# Shaping an antibody around a charged loop of photosystem reaction center subunit H

How can an antibody grip a surface that mixes charges with greasy side chains? This site on photosystem reaction center subunit H from Bradyrhizobium offered a loop bearing acids, a leucine and a histidine, with arginines and a tryptophan nearby. Burying such a surface means paying for the water stripped from its polar groups. All structures and outcomes here were computed, and none was checked by experiment.

Target sequence: MPTVMVRATTILGEFEQVQAELIGKAVILSDGKAGTVETVWLDELHGLRISIRGHDGRWPISTIKLVQTR

Starting antibody Fv: VH: EVQLQQSGPDLVKPGASVKISCKTSGYTFTDQDVHWVKQSHGKSLEWIGGIIKFYNKISYNQKFKDKATMTVDKSSSTGYMELRSLTSEDSAVYYCTRLNYDPDGGVSFDYWGQGTLVTVSS VL: DIQMTQTTSSLSASLGDRVTITCSASQGIGYDVNWYQQKPDGTVKLLIYYASNLQSGVPSRFSGSGSGTDYSLTISNLEPEDIATYYCQQTEDLPLTFGGGTKLEIK

Numbering runs sequentially along each chain. Antibody residues are marked heavy or light, and unmarked residues belong to the target.

## 1. Heavy 54 and 55, light 30

The substitutions were heavy F to Y at position 54, heavy Y to F at 55 and light G to S at 30. In CDR-H2, heavy F54 had rested on H46 and G47, and heavy Y55 on E44, while light G30 grazed D56. Together they neither helped nor hurt predicted binding, so the starting antibody remained the working design.

Heavy Y54 added E44 and L45, and light S30 hydrogen-bonded to the R58 backbone. Rearranged salt bridges to the arginines may have offset these gains.

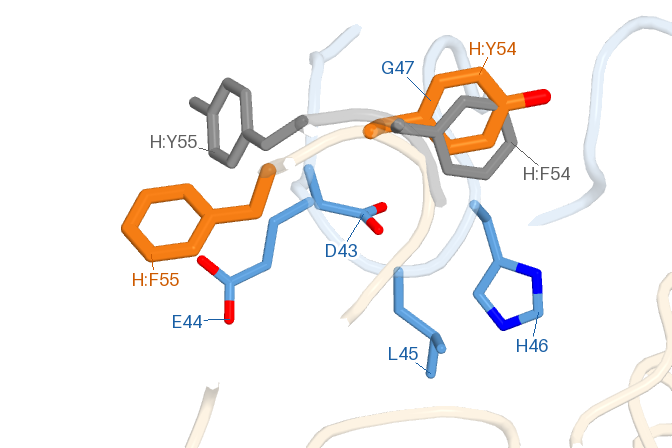
Heavy F to Y at 54 and Y to F at 55 beside D43 through G47, with old side chains gray, new ones orange and target residues blue. Dashes in these pictures mark polar contacts in a single prediction; some don't hold up in repeat predictions, and the text doesn't count them.

## 2. Heavy 55 and 101, light 50

This variant changed heavy Y to R at position 55, heavy Y to T at 101 and light Y to I at 50. Besides the heavy Y55 contact with E44, heavy Y101 had held L45 by packing and a backbone hydrogen bond, and light Y50 had engaged R58 and W59. If tested, it should come out behind the working design.

The pose shifted, heavy T101 lost steady contact and light I50 lay against T63. A new salt bridge from heavy R55 to E44 apparently could not repay two lost backbone hydrogen bonds.

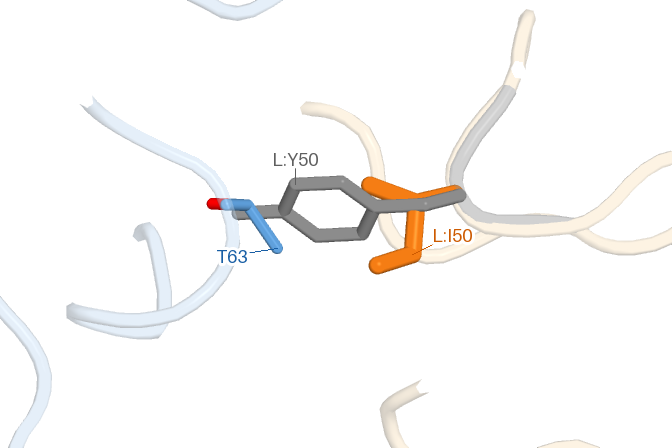
Light Y to I at 50 near T63, with the old antibody overlaid on the new pose.

## 3. Heavy 103 to 105, light 30

CDR-H3 received heavy P to K at position 103, D to F at 104 and G to V at 105, alongside light G to D at 30. Heavy D104 had hydrogen-bonded to target S30, while the others only brushed the surface. The variant was predicted to bind less avidly than the working design.

No reliable pose emerged. Replacing proline and glycine may have disturbed the loop's shape.

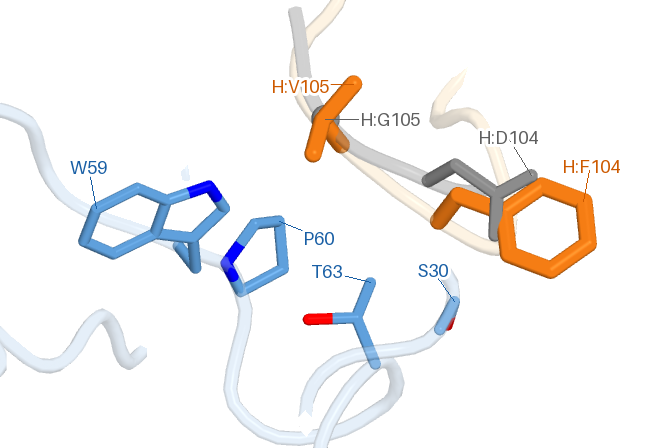
Heavy D to F at 104 and G to V at 105 near target S30, W59, P60 and T63.

## 4. Heavy 55 and 105, light 91

Here the changes were heavy Y to S at position 55, heavy G to A at 105 and light T to V at 91. The old residues had respectively packed on E44, skimmed P60 and T63, and hydrogen-bonded to H46. Predicted binding hardly moved, and the working design stayed.

Heavy S55 hydrogen-bonded to E44. Light V91 kept the H46 bond, which came from its backbone and so needed no hydroxyl.

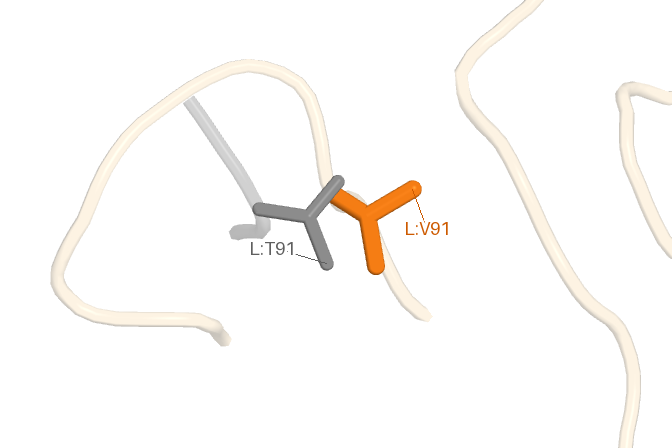
Light T to V at 91, with no target residue close enough to draw.

## 5. Heavy 52 and 55, light 92

The substitutions were heavy I to L at position 52, heavy Y to F at 55 and light E to D at 92. The heavy residues had touched L45 and E44 respectively, and light E92 had formed salt bridges with R49 and R58. In a test, this variant should finish level with the working design, which was retained.

Light D92 kept both bridges, heavy L52 moved to E44, and heavy F55 added L42. These conservative swaps seemed to preserve the interface's chemistry.

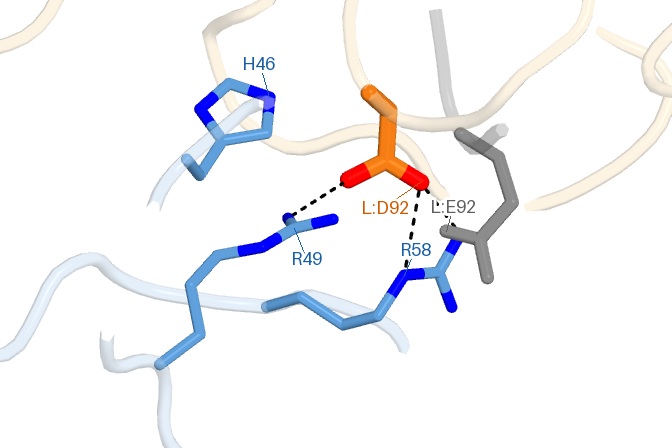
Light E to D at 92 beside H46, R49 and R58.

## 6. Heavy 101, 103 and 104, light 93

This variant combined heavy Y to V at position 101, P to Q at 103 and D to N at 104 with light D to W at 93. Heavy Y101 had gripped L45 and heavy D104 had bonded to target S30, while the other two were peripheral. It was expected to bind far less avidly than the working design.

Its placement was uncertain. Valine cannot supply tyrosine's hydrogen bond, one possible cause among several.

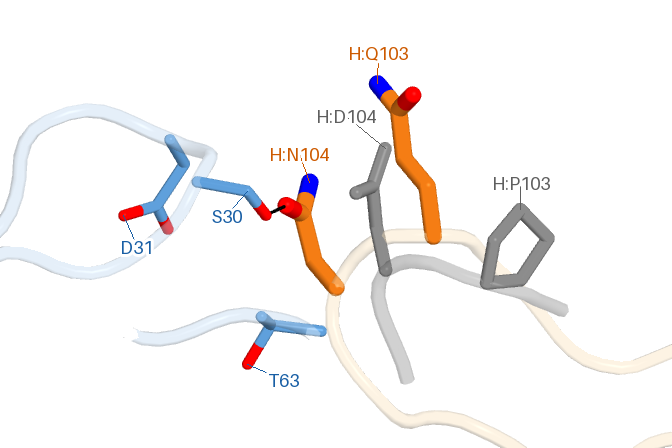
Heavy D to N at 104 and P to Q at 103 near target S30, D31 and T63.

## 7. Heavy 99, 101 and 103, light 93

The changes were heavy L to Y at position 99, Y to N at 101 and P to A at 103, plus light D to Y at 93. Only heavy Y101 had made firm contact, with L45. The combination badly hurt predicted binding.

Again no pose could be trusted. Asparagine is polar, but probably lacked the reach and surface of the tyrosine.

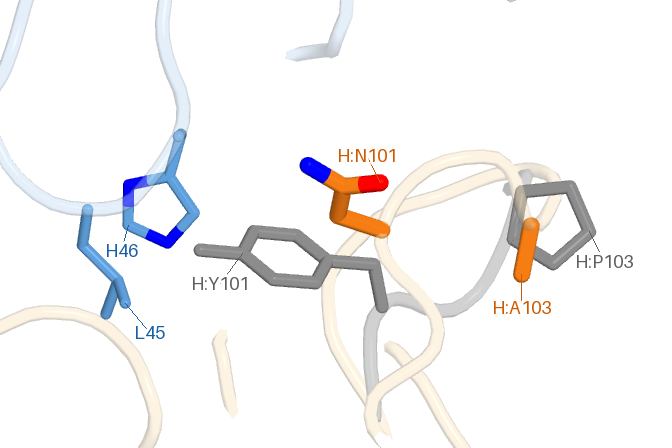
Heavy Y to N at 101 and P to A at 103 near L45 and H46.

## 8. Heavy 54, light 30, 50 and 94

Heavy F to M at position 54 accompanied light G to L at 30, Y to E at 50 and L to R at 94. The old residues had covered E44 through G47 and touched R58 and W59, with light G30 barely reaching D56. If tested, the variant should fall far behind the working design.

It found no dependable pose. Losing two rings and putting charges at packing positions could each have contributed.

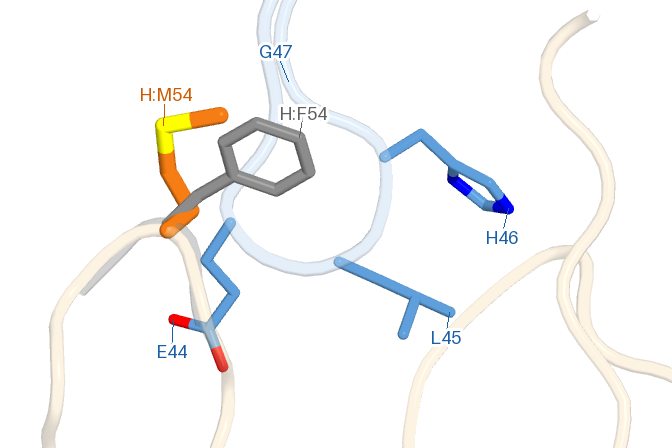
Heavy F to M at 54 near E44 through G47, with the variant overlaid on the earlier pose.

## 9. Heavy 54, light 31 and 94

The substitutions were heavy F to L at position 54, light Y to H at 31 and light L to R at 94. The old side chains had lain on H46 and G47, on D56, G57 and W59, and on E44 and L45, respectively. The variant was predicted to bind less avidly than the working design.

Heavy L54 only skimmed the loop, and light H31 moved to target D31. Light R94 formed a salt bridge with E44 but abandoned L45, so added charge again seemed unable to repay lost packing.

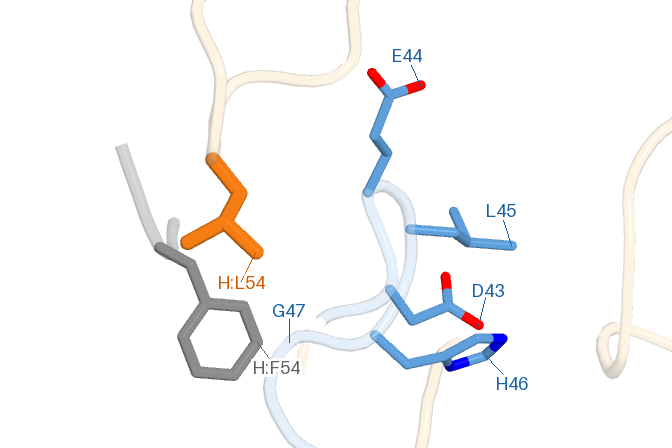
Heavy F to L at 54 beside D43 through G47.

## 10. Light 30, 93 and 94

The light chain received G to A at position 30, D to A at 93 and L to P at 94. Only light L94 had packed closely, against E44 and L45. These substitutions hurt predicted binding.

The model could not settle on a pose. Proline may have shortened the reach of CDR-L3 or bent its backbone.

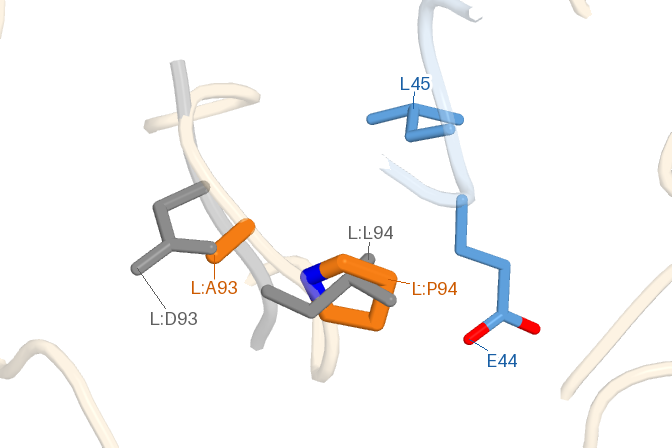
Light L to P at 94 and D to A at 93 near E44 and L45.

## 11. Heavy 54, light 92 and 93

This variant made heavy F to Y at position 54, light E to F at 92 and light D to N at 93. Heavy F54 had covered H46 and G47, light E92 had paired with both arginines, and light D93 had grazed L45. If tested, it should come out ahead, and it became the working design.

Heavy Y54 added E44. Light F92 packed against R58 and bonded to H46 through its backbone. Exposed salt bridges often gain little over hydration, so a ring may have served better, although no variant isolated it.

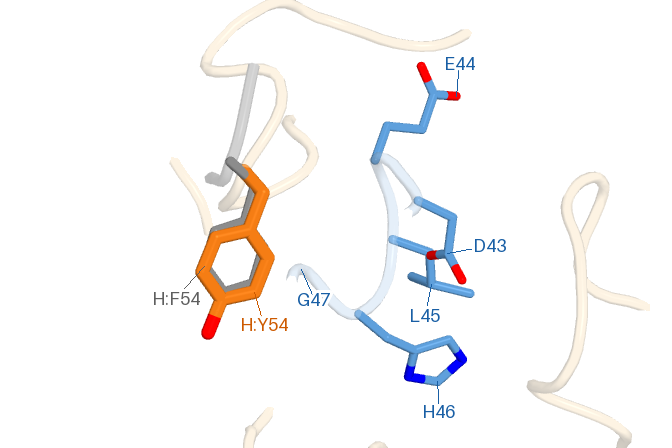
Heavy F to Y at 54 beside D43 through G47.

## 12. Heavy 52 and 55, light 32

The changes were heavy I to L at position 52, heavy Y to F at 55 and light D to F at 32. Heavy I52 had touched E44 and L45, heavy Y55 had touched E44, and light D32 had paired with R49. The variant was predicted to bind more avidly, and all three were carried forward.

In a shifted pose, light F32 met H46, P60 and T63, heavy F55 spanned L42 through E44, and light F92 reached W59. Heavy D104 lost target S30. The heavy pair had appeared in the level variant 5, hinting that the new light-chain ring mattered, though the backgrounds differed.

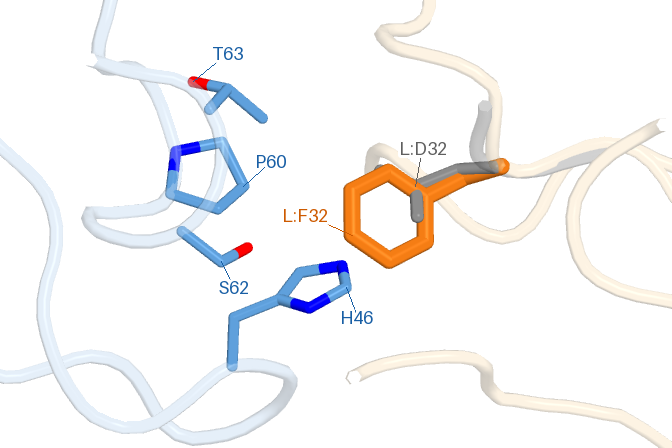
Light D to F at 32 near H46, P60, S62 and T63, with the old antibody overlaid on the new pose.

## 13. Heavy 100 and 107, light 30 and 33

Heavy N to H at position 100 and V to I at 107 joined light G to S at 30 and V to L at 33. Heavy V107 had brushed L45 and H46, light G30 had brushed target S30 and T63, and the others made no steady contact. The set helped predicted binding and entered the working design.

Heavy I107 packed against L45 and H46, its extra carbon plausibly filling a gap. Light S30 stayed peripheral, and the contacts revealed no role for the other two.

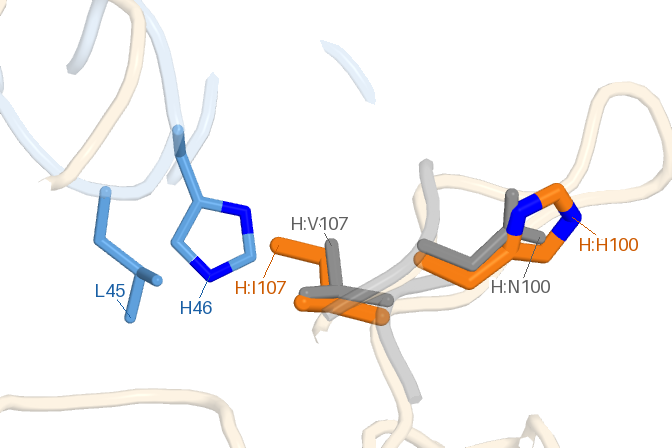
Heavy V to I at 107 and N to H at 100 near L45 and H46.

## 14. Heavy 107, light 30 and 32

The substitutions were heavy I to V at position 107, light S to Q at 30 and light F to L at 32. Heavy I107 had pressed on L45 and H46 and light F32 on H46, while light S30 sat at the rim. In a test, the variant should trail the working design.

Light Q30 gained hydrogen bonds to target S30 and D31, and light L32 still touched H46. However, heavy V107 barely reached the loop and light L96 lost L45, suggesting that central packing outweighed bonds at the edge.

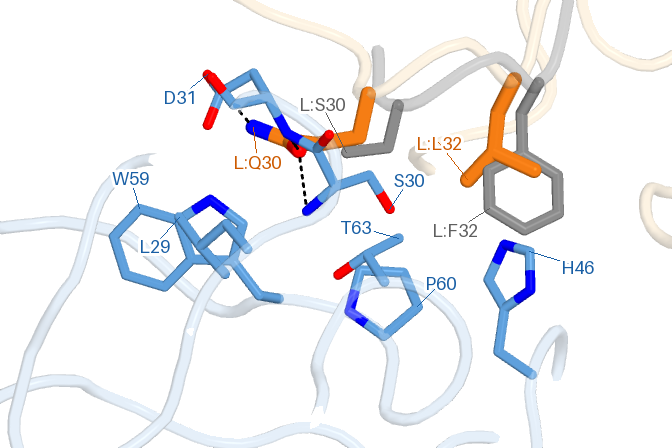
Light S to Q at 30 and F to L at 32 near target S30, D31, H46, W59 and T63.

## 15. Light 92 to 94

CDR-L3 received light F to S at position 92, N to F at 93 and L to P at 94. These had respectively covered W59 and P60, hydrogen-bonded to R49, and packed on E44 and L45. The variant was expected to bind far less avidly than the working design.

Light S92 kept the backbone bonds to H46 and R49 but left W59 and P60, and light P94 lost E44. Light F93 lay against the arginines, apparently too little compensation.

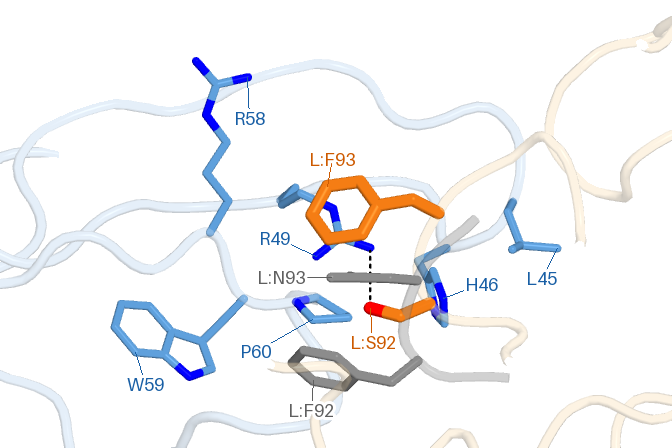
Light F to S at 92 and N to F at 93 near H46, R49, R58, W59 and P60.

## 16. Heavy 54, light 32, 91 and 94

Heavy Y to L at position 54 came with light F to H at 32, T to S at 91 and L to Y at 94. All four old residues had contacted the stretch from E44 to G47. Predicted binding suffered greatly.

No credible pose remained. Altering so many neighbors of one loop probably spoiled the fit, but no single cause could be identified.

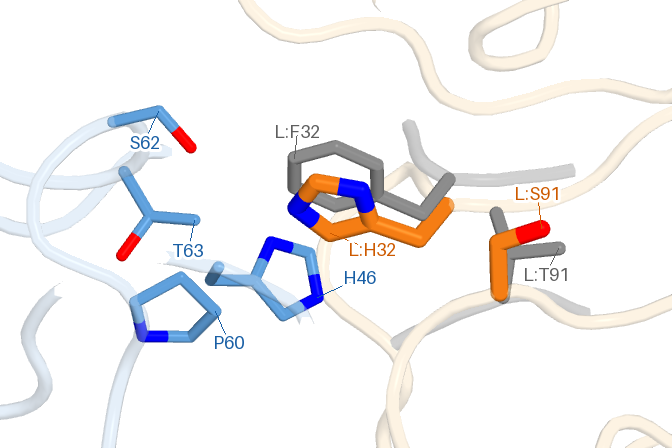
Light F to H at 32 and T to S at 91 near H46, P60, S62 and T63.

## 17. Heavy 59 and 101, light 31 and 92

The changes were heavy S to N at position 59, heavy Y to F at 101, light Y to L at 31 and light F to Y at 92. In order, the old residues had grazed E44, held L45, touched target S30, and covered W59 and P60. If tested, the variant should land far behind the working design.

Heavy N59 packed on E44 and light Y92 hydrogen-bonded to W59, but heavy F101 and light L31 lost steady contact. The heavy Y101 hydroxyl may have been what held its ring against L45.

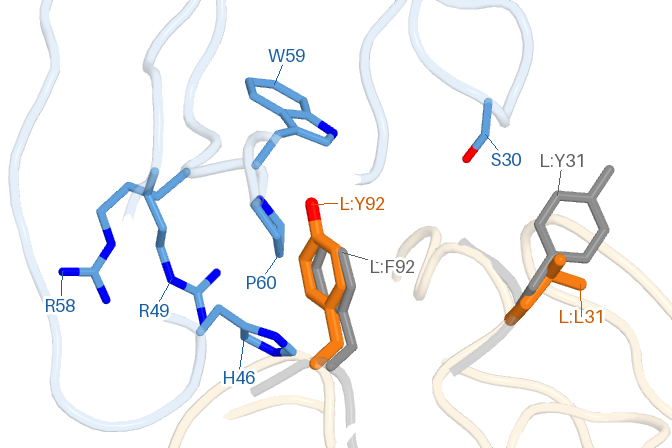
Light F to Y at 92 and Y to L at 31 near target S30, H46, R49, W59 and P60.

## What the predictions favor

The best design was variant 13, which also carried the substitutions from variants 11 and 12. Its interface was modelled with confidence, and its predicted binding far exceeded that of the starting antibody.

Final sequence: VH: EVQLQQSGPDLVKPGASVKISCKTSGYTFTDQDVHWVKQSHGKSLEWIGGILKYFNKISYNQKFKDKATMTVDKSSSTGYMELRSLTSEDSAVYYCTRLHYDPDGGISFDYWGQGTLVTVSS VL: DIQMTQTTSSLSASLGDRVTITCSASQGISYFLNWYQQKPDGTVKLLIYYASNLQSGVPSRFSGSGSGTDYSLTISNLEPEDIATYYCQQTFNLPLTFGGGTKLEIK

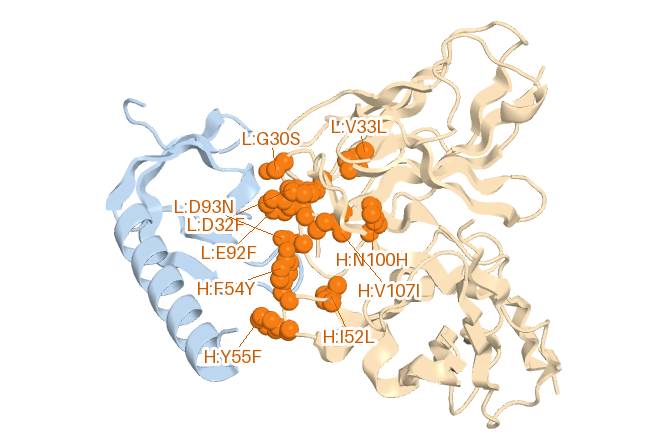
The final complex, with the target pale blue, the antibody pale orange and side chains that differ from the start shown as orange spheres.

The predictions favor enclosing the loop from E44 to G47 with rings and aliphatic side chains. Heavy Y54 spanned it, flanked by heavy L52 and the tolerant position 55. Heavy I107 and light L94 and L96 surrounded L45, and heavy Y101 bonded to its backbone. Phenylalanines suited light 32, against H46, and light 92, over W59 and P60. Polar recognition also came from the backbone at light 91 and 92 and from light N93 meeting R49.

The predictions argue against replacing heavy Y101 or light L94, removing the ring at heavy 54, or shrinking the side chains around H46, since every such variant fell behind. Those substitutions always came in groups, so individual blame is an inference. Above all, the modelled site disfavored giving up close packing to gain a salt bridge or an outlying hydrogen bond.